Designing a minibinder for an ATP synthase delta/epsilon domain

The starting design is a helical minibinder of 93 residues that lays its second and fourth helices across the target's strands and an adjoining loop. The target is an ATP synthase F1 complex delta/epsilon subunit N-terminal domain-containing protein from Bacteria candidate phyla.

Target sequence: MAEQPRFKVKVFSPYQTFYKGTALSLSAQNATGPFDVLFNHGNFFTLISPGIVRVDTGYDTVEIEVTRGIMRVADNNVTLFANV

Starting binder: SEDEFEEYLDEIAKKGGKDRFKDLIEMLLLMAFQLQNKAEDADNEDEADKLNKAIKKVIKELKKLKDKARKMSEDQLAQFLFDLAVELLEILQ

In silico complex, binder last:
Amino acid sequence: MAEQPRFKVKVFSPYQTFYKGTALSLSAQNATGPFDVLFNHGNFFTLISPGIVRVDTGYDTVEIEVTRGIMRVADNNVTLFANV
Amino acid sequence: SEDEFEEYLDEIAKKGGKDRFKDLIEMLLLMAFQLQNKAEDADNEDEADKLNKAIKKVIKELKKLKDKARKMSEDQLAQFLFDLAVELLEILQ
Repeated sequence: MAEQPRFKVKVFSPYQTFYKGTALSLSAQNATGPFDVLFNHGNFFTLISPGIVRVDTGYDTVEIEVTRGIMRVADNNVTLFANV
Repeated sequence: SEDEFEEYLDEIAKKGGKDRFKDLIEMLLLMAFQLQNKAEDADNEDEADKLNKAIKKVIKELKKLKDKARKMSEDQLAQFLFDLAVELLEILQ
């Protein structure tokens, strides 16, 4: 159970927090198409295209509908500021 | 110009106060540093000039925010910071 490394995820807007916790993986989409984030993913920023952002917590899958967003991946943290 | 980014964003961060504004302001700072690094690393003067013009435009928008921040609601501030971050990210991509 603890053998797979985890990273932190925060997904929020000015109005609410959609998710704050840890994840085994995150899937999302940008202008180039779908992409996945795992532990030790390289640092980047991206615009998030409309669609579902999926967070695999290892216990369940959290699905967040995003109309637009800005995602930062760095230091095993994912921050998505969305739906403004 | 690099020092101007830090100065304006630091002043906005001091005024923000909420955790989500701190996260968004930090993202803006990191994008601004990446923009400056990209301009410094540009191989030709035309690329560097275009990036430096973009940097100057962003500084102008941050200066507007500094003048207005006290009068803005939290929602207005969040919208302004979000739109600025989108603009920066579109330049970086």

On binder helix 2, Arg20 hydrogen-bonds to the backbone of target Pro14, Asp23 pairs with target Lys10, and Met27, Leu30 and Met31 gather around target Phe45. On helix 4, Phe82, Val86 and Leu89 cover a patch that includes target Leu47, Ile70 and Phe81, while Asp83 pairs with target Arg68.

All structures and binding effects here are computed estimates that await experimental confirmation. Each candidate is made from, and compared with, the best design so far, called the template.

1. Does Glu26 to Leu leave the binder binding better or worse than the template? Result: Worse, by prediction. Glu26, on helix 2, has no steady target contact, yet the candidate cannot be placed on the target with confidence. The contacts do not explain this loss.

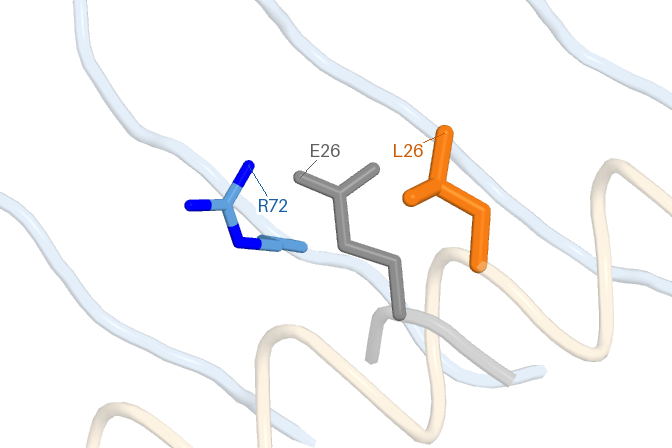
Glu26 to Leu near target Arg72, with the old side chain gray, the new one orange and target residues blue. These views use one predicted model apiece and draw its polar contacts as dashes; the text follows the consensus of the predictions, so the two can differ.

2. Should the candidate with Asp19 to Glu and Leu30 to Glu bind worse than the template? Result: No, it is predicted to bind better, and it becomes the template. On helix 2, Glu30 keeps leucine's contacts with target Phe45 and Arg72 and adds a salt bridge to that arginine. Position 19 has no steady contact before or after. The new charge pair is a plausible cause, though neither substitution is tested alone.

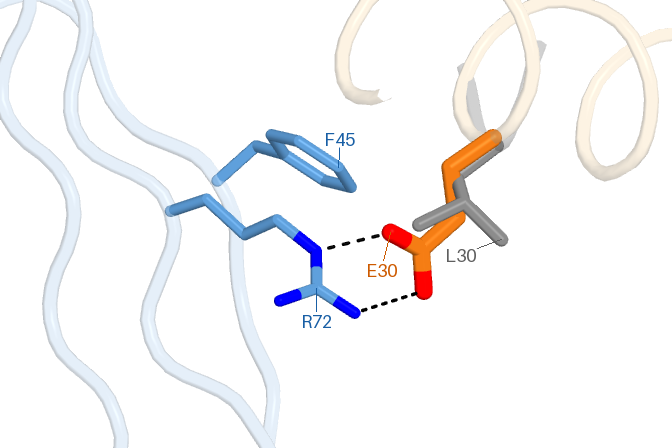
Leu30 to Glu beside target Phe45 and Arg72.

3. How would binding shift with Glu30 to Tyr and Asp83 to Pro? Result: It is predicted to weaken greatly. No reliable pose emerges. Both substitutions remove an acid, one paired with target Arg72 and the other with target Arg68, and proline may also distort helix 4. Their effects cannot be separated.

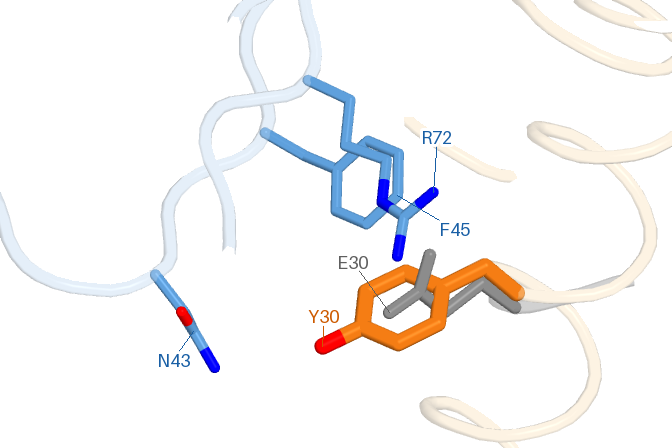
Glu30 to Tyr with target Asn43, Phe45 and Arg72.

4. What is the expected affinity change for Leu89 to Gln? Result: A large predicted decrease. Leu89, late in helix 4, rests against target Phe45, Thr46 and Leu47, and with glutamine the binder's placement becomes uncertain. A polar amide probably suits this largely greasy patch poorly.

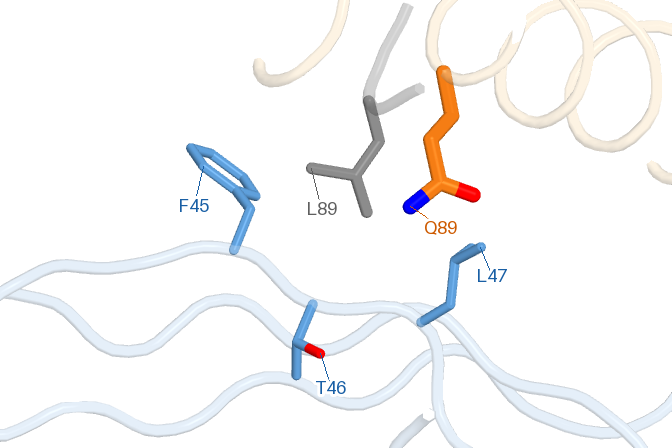
Leu89 to Gln, laid onto the earlier design's pose, with target Phe45, Thr46 and Leu47.

5. Does the Ala78 to Met candidate hold the target more tightly? Result: Yes, its modelled grip is far tighter, making it the template. On helix 4, alanine reaches only target Pro14, whereas methionine also reaches target Phe81, probably filling spare space with its flexible nonpolar chain. Binder Glu19, Arg20 and Asp23 gain contacts too, although Val86 loses touch with target Leu47.

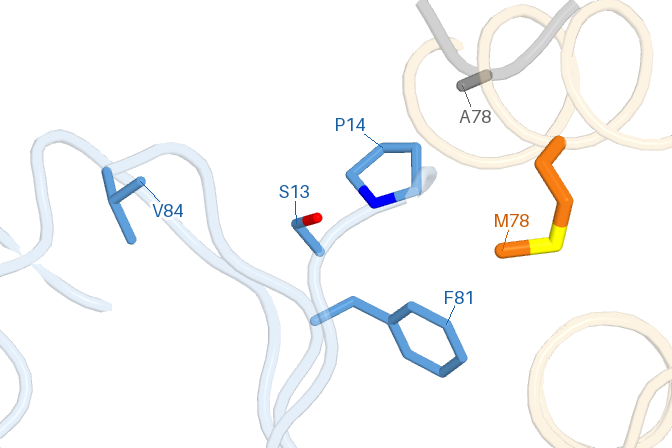
Ala78 to Met among target Ser13, Pro14, Phe81 and Val84.

6. Do Leu24 to Ile and Glu90 to Lys leave binding better or worse? Result: Far worse, by prediction. On helix 2, Ile24 still meets target Phe81, but on helix 4, Lys90 only grazes target Leu47, where glutamate rested. Binder Glu19, Arg20 and Gln34 also lose contacts. Either isoleucine's different branching or the charge reversal could be responsible.

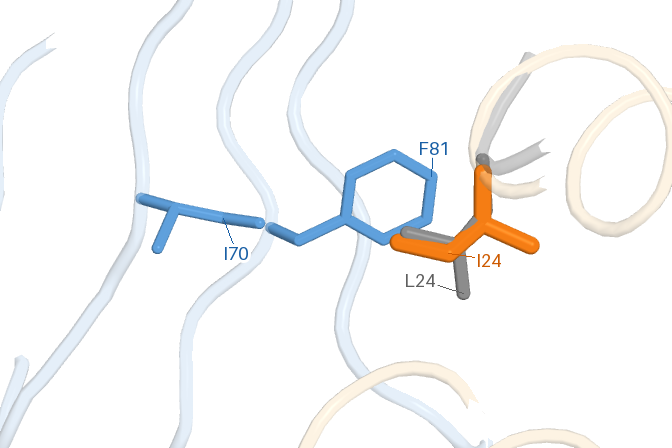
Leu24 to Ile beside target Ile70 and Phe81.

7. Should Leu89 to Gln, made on the present template, worsen binding? Result: Yes, it is expected to be far worse. Leucine here touches target Ile70 as well as Phe45, Thr46 and Leu47, and glutamine again leaves no trustworthy pose. Binder Met78 apparently cannot make up for losing it.

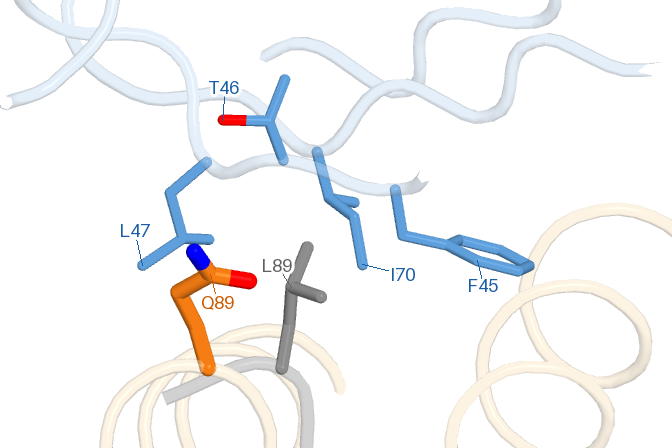
Leu89 to Gln with target Phe45, Thr46, Leu47 and Ile70.

8. How would binding shift if the binder took on Val86 to Ile? Result: It is predicted to strengthen, and the substitution is kept. In the template, this helix 4 valine touches only target Ile70, while isoleucine also reaches target Leu47 and Gly69. The extra carbon seems to fit this nonpolar surface more snugly.

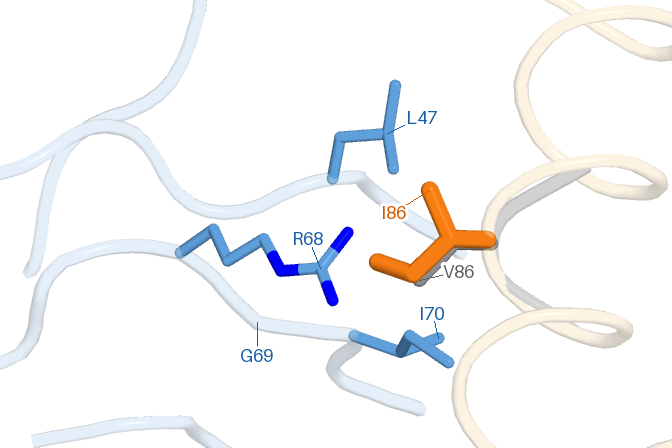
Val86 to Ile with target Leu47, Arg68, Gly69 and Ile70.

9. What affinity change is expected from Arg20 to Lys, Leu24 to Ile and Glu30 to Met? Result: A large computed decrease. Arg20 hydrogen-bonds to the backbone of target Pro14 and Tyr15 and lies against nearby aromatic rings, whereas lysine merely brushes Pro14. Met30 gives up the salt bridge to target Arg72, and Ile24 stays against target Phe81. The lost polar bonds are likely contributors, but Ile24 also appeared in candidate 6 and may share the blame.

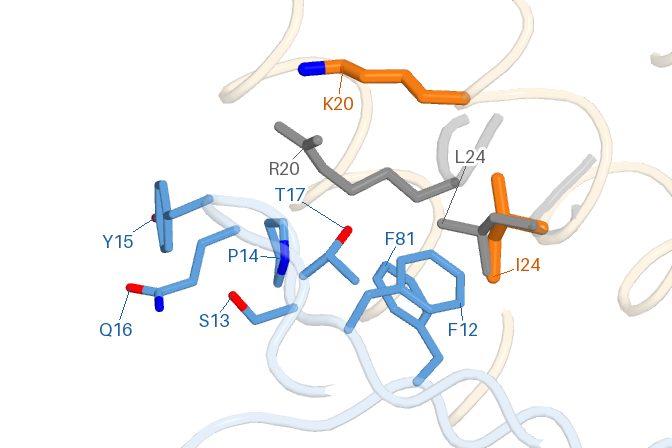
Arg20 to Lys and Leu24 to Ile with target Phe12 through Thr17 and Phe81.

10. Does the Glu90 to Asp candidate hold on more tightly? Result: Seemingly not; its predicted grip stays similar, and the template stands. Aspartate settles against target Leu47, which glutamate now only skims, so closer contact here appears to add little.

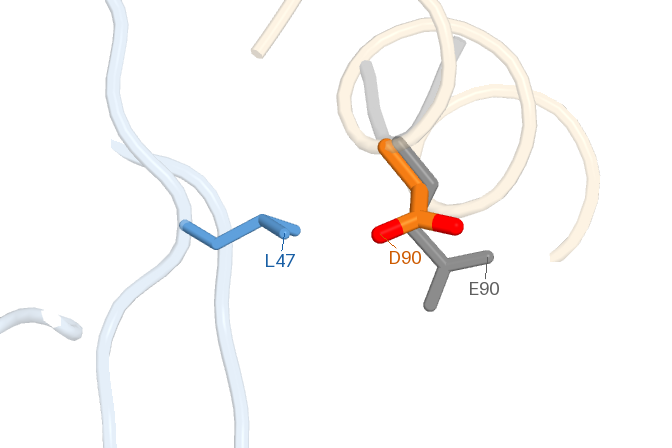
Glu90 to Asp beside target Leu47.

11. Is binding better or worse with Tyr8 to Leu and Asp75 to Glu? Result: Better, by prediction, and both are carried forward. On helix 4, the longer Glu75 keeps its contact with target Tyr15 and adds Pro14, while binder Arg20 gains a hydrogen bond to the backbone of target Ser13. A closer fit around this loop may explain the gain. Position 8, on helix 1, has no steady target contact either way, but could act indirectly.

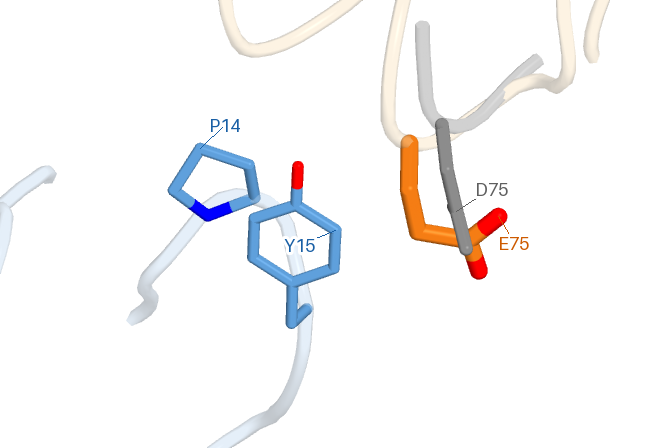
Asp75 to Glu beside target Pro14 and Tyr15.

12. Should the Phe82 to Leu candidate bind worse than the template? Result: No, it is predicted to bind about the same, and it is not adopted. On helix 4, leucine keeps target Ile70, Phe81 and Ala82, loses Arg68, Gly69 and Asn83, and picks up Pro14. An aromatic ring seems dispensable at this position.

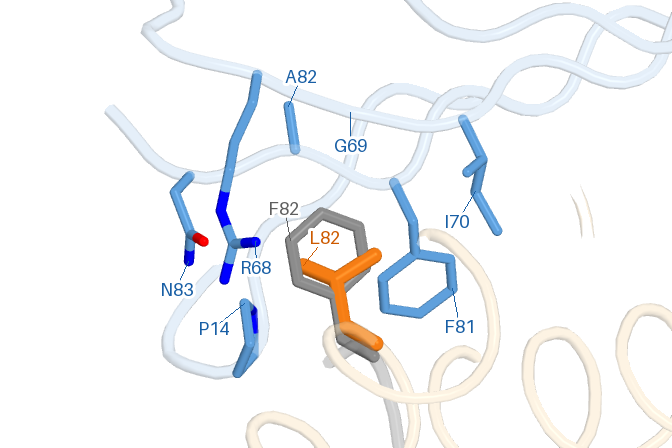
Phe82 to Leu with target Pro14, Arg68 through Ile70, and Phe81 through Asn83.

13. How would binding shift with Met31 to Leu, Glu45 to Lys and Phe82 to Leu? Result: It is expected to strengthen, and this becomes the template. Leu31 keeps target Phe45 but loses Ile70, Leu82 meets target Pro14, Phe81 and Ala82, and binder position 45, on helix 3, has no steady target contact. Binder Asp23 and Met27 gain target Phe81, and binder Ala85 gains target Ile70. Since Leu82 alone was neutral, the benefit probably involves one or both other substitutions, perhaps in combination with it.

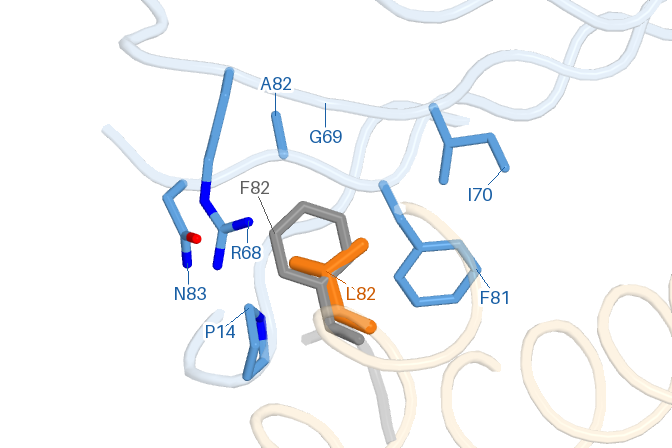
Phe82 to Leu among target residues including Pro14, Ile70, Phe81 and Ala82.

14. What is the expected affinity change for Leu24 to Ser, Glu75 to Gln and Gln79 to His? Result: A predicted decrease. Ser24 still touches target Phe81 but offers less nonpolar surface. On helix 4, Gln75 loses target Pro14, and His79 hydrogen-bonds to target Tyr15 where glutamine bonded to target Asn83. Binder Glu19 also loses a salt bridge to target Lys10. Any of these could contribute.

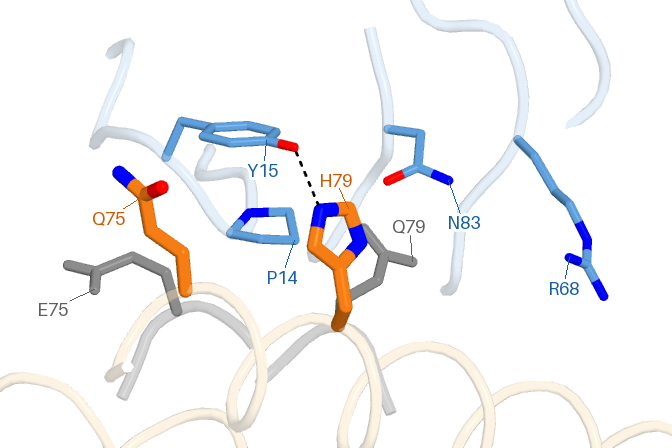
Gln79 to His and Glu75 to Gln with target Pro14, Tyr15, Arg68 and Asn83.

15. Does the candidate with Arg20 to Ala and Leu89 to Gln hold on more tightly? Result: Seemingly not; its modelled grip loosens greatly. The binder sits differently, with Ala20 making no steady contact and Gln89 moving from the target's Leu47 patch to Phe12 and Pro14. Both ends of the interface appear to have lost an anchor.

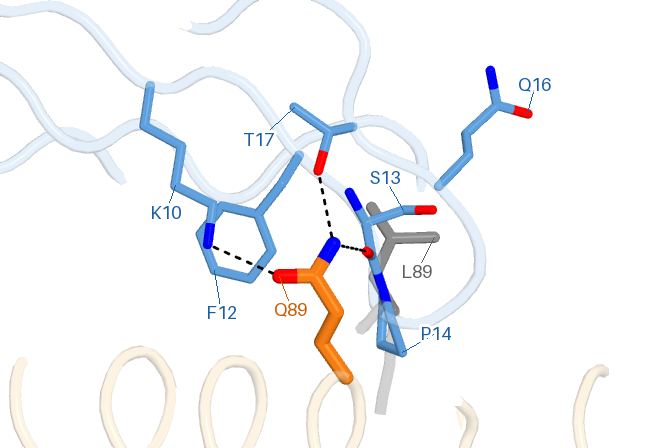
Leu89 to Gln, with the old binder laid onto the new pose, near target Lys10, Phe12, Ser13, Pro14 and Thr17.

16. Does Leu89 to Gln alone leave this template binding better or worse? Result: Far worse, by prediction. The pose changes even with binder Arg20 present. As in the previous candidate, Gln89 hydrogen-bonds to target Lys10, Thr17 and the Ser13 backbone, but these bonds apparently cannot replace the fit that leucine supports.

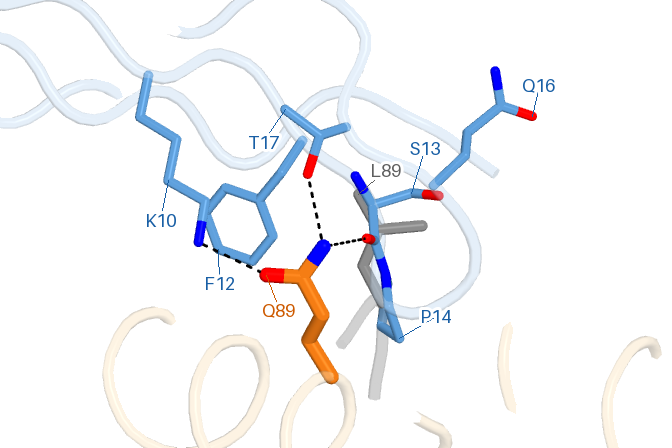
Leu89 to Gln near target Lys10, Phe12, Ser13, Pro14 and Thr17, with the old binder overlaid on the new pose.

The best design is candidate 13, which has a confidently modelled interface and is predicted to bind far better than the start. It carries Tyr8 to Leu, Asp19 to Glu, Leu30 to Glu, Met31 to Leu, Glu45 to Lys, Asp75 to Glu, Ala78 to Met, Phe82 to Leu and Val86 to Ile.

Final binder: SEDEFEELLDEIAKKGGKERFKDLIEMLLELAFQLQNKAEDADNKDEADKLNKAIKKVIKELKKLKDKARKMSEEQLMQFLLDLAIELLEILQ

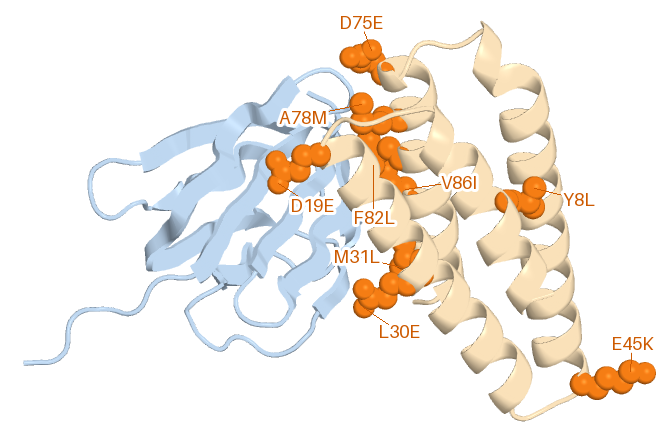
The final complex, with the target pale blue, the binder pale orange and side chains that differ from the start as orange spheres.

For this target, the predictions favor a nonpolar binder face over target Pro14, Phe45, Leu47, Ile70 and Phe81. Single substitutions give the clearest support to binder Met78, Ile86 and Leu89, while position 82 accepts either leucine or phenylalanine. Leu24, Met27 and Leu31 complete that face.

Around it, the favored design matches the target's positive charges with acids: Glu19 with target Lys10 and Lys20, Asp23 with target Lys10, Glu30 with target Arg72, and Asp83 with target Arg68. Binder Arg20 bonds to the backbone of target Ser13 and Pro14, with Glu75 and Gln79 against the same loop. These preferences are less certain, since they rest on contacts and combined substitutions.

The predictions argue most consistently against glutamine at binder position 89, and also against leucine at 26. On the evidence of combined substitutions, they discourage replacing Arg20, Leu24 or Glu30, putting proline at 83, or reversing the charge at 90.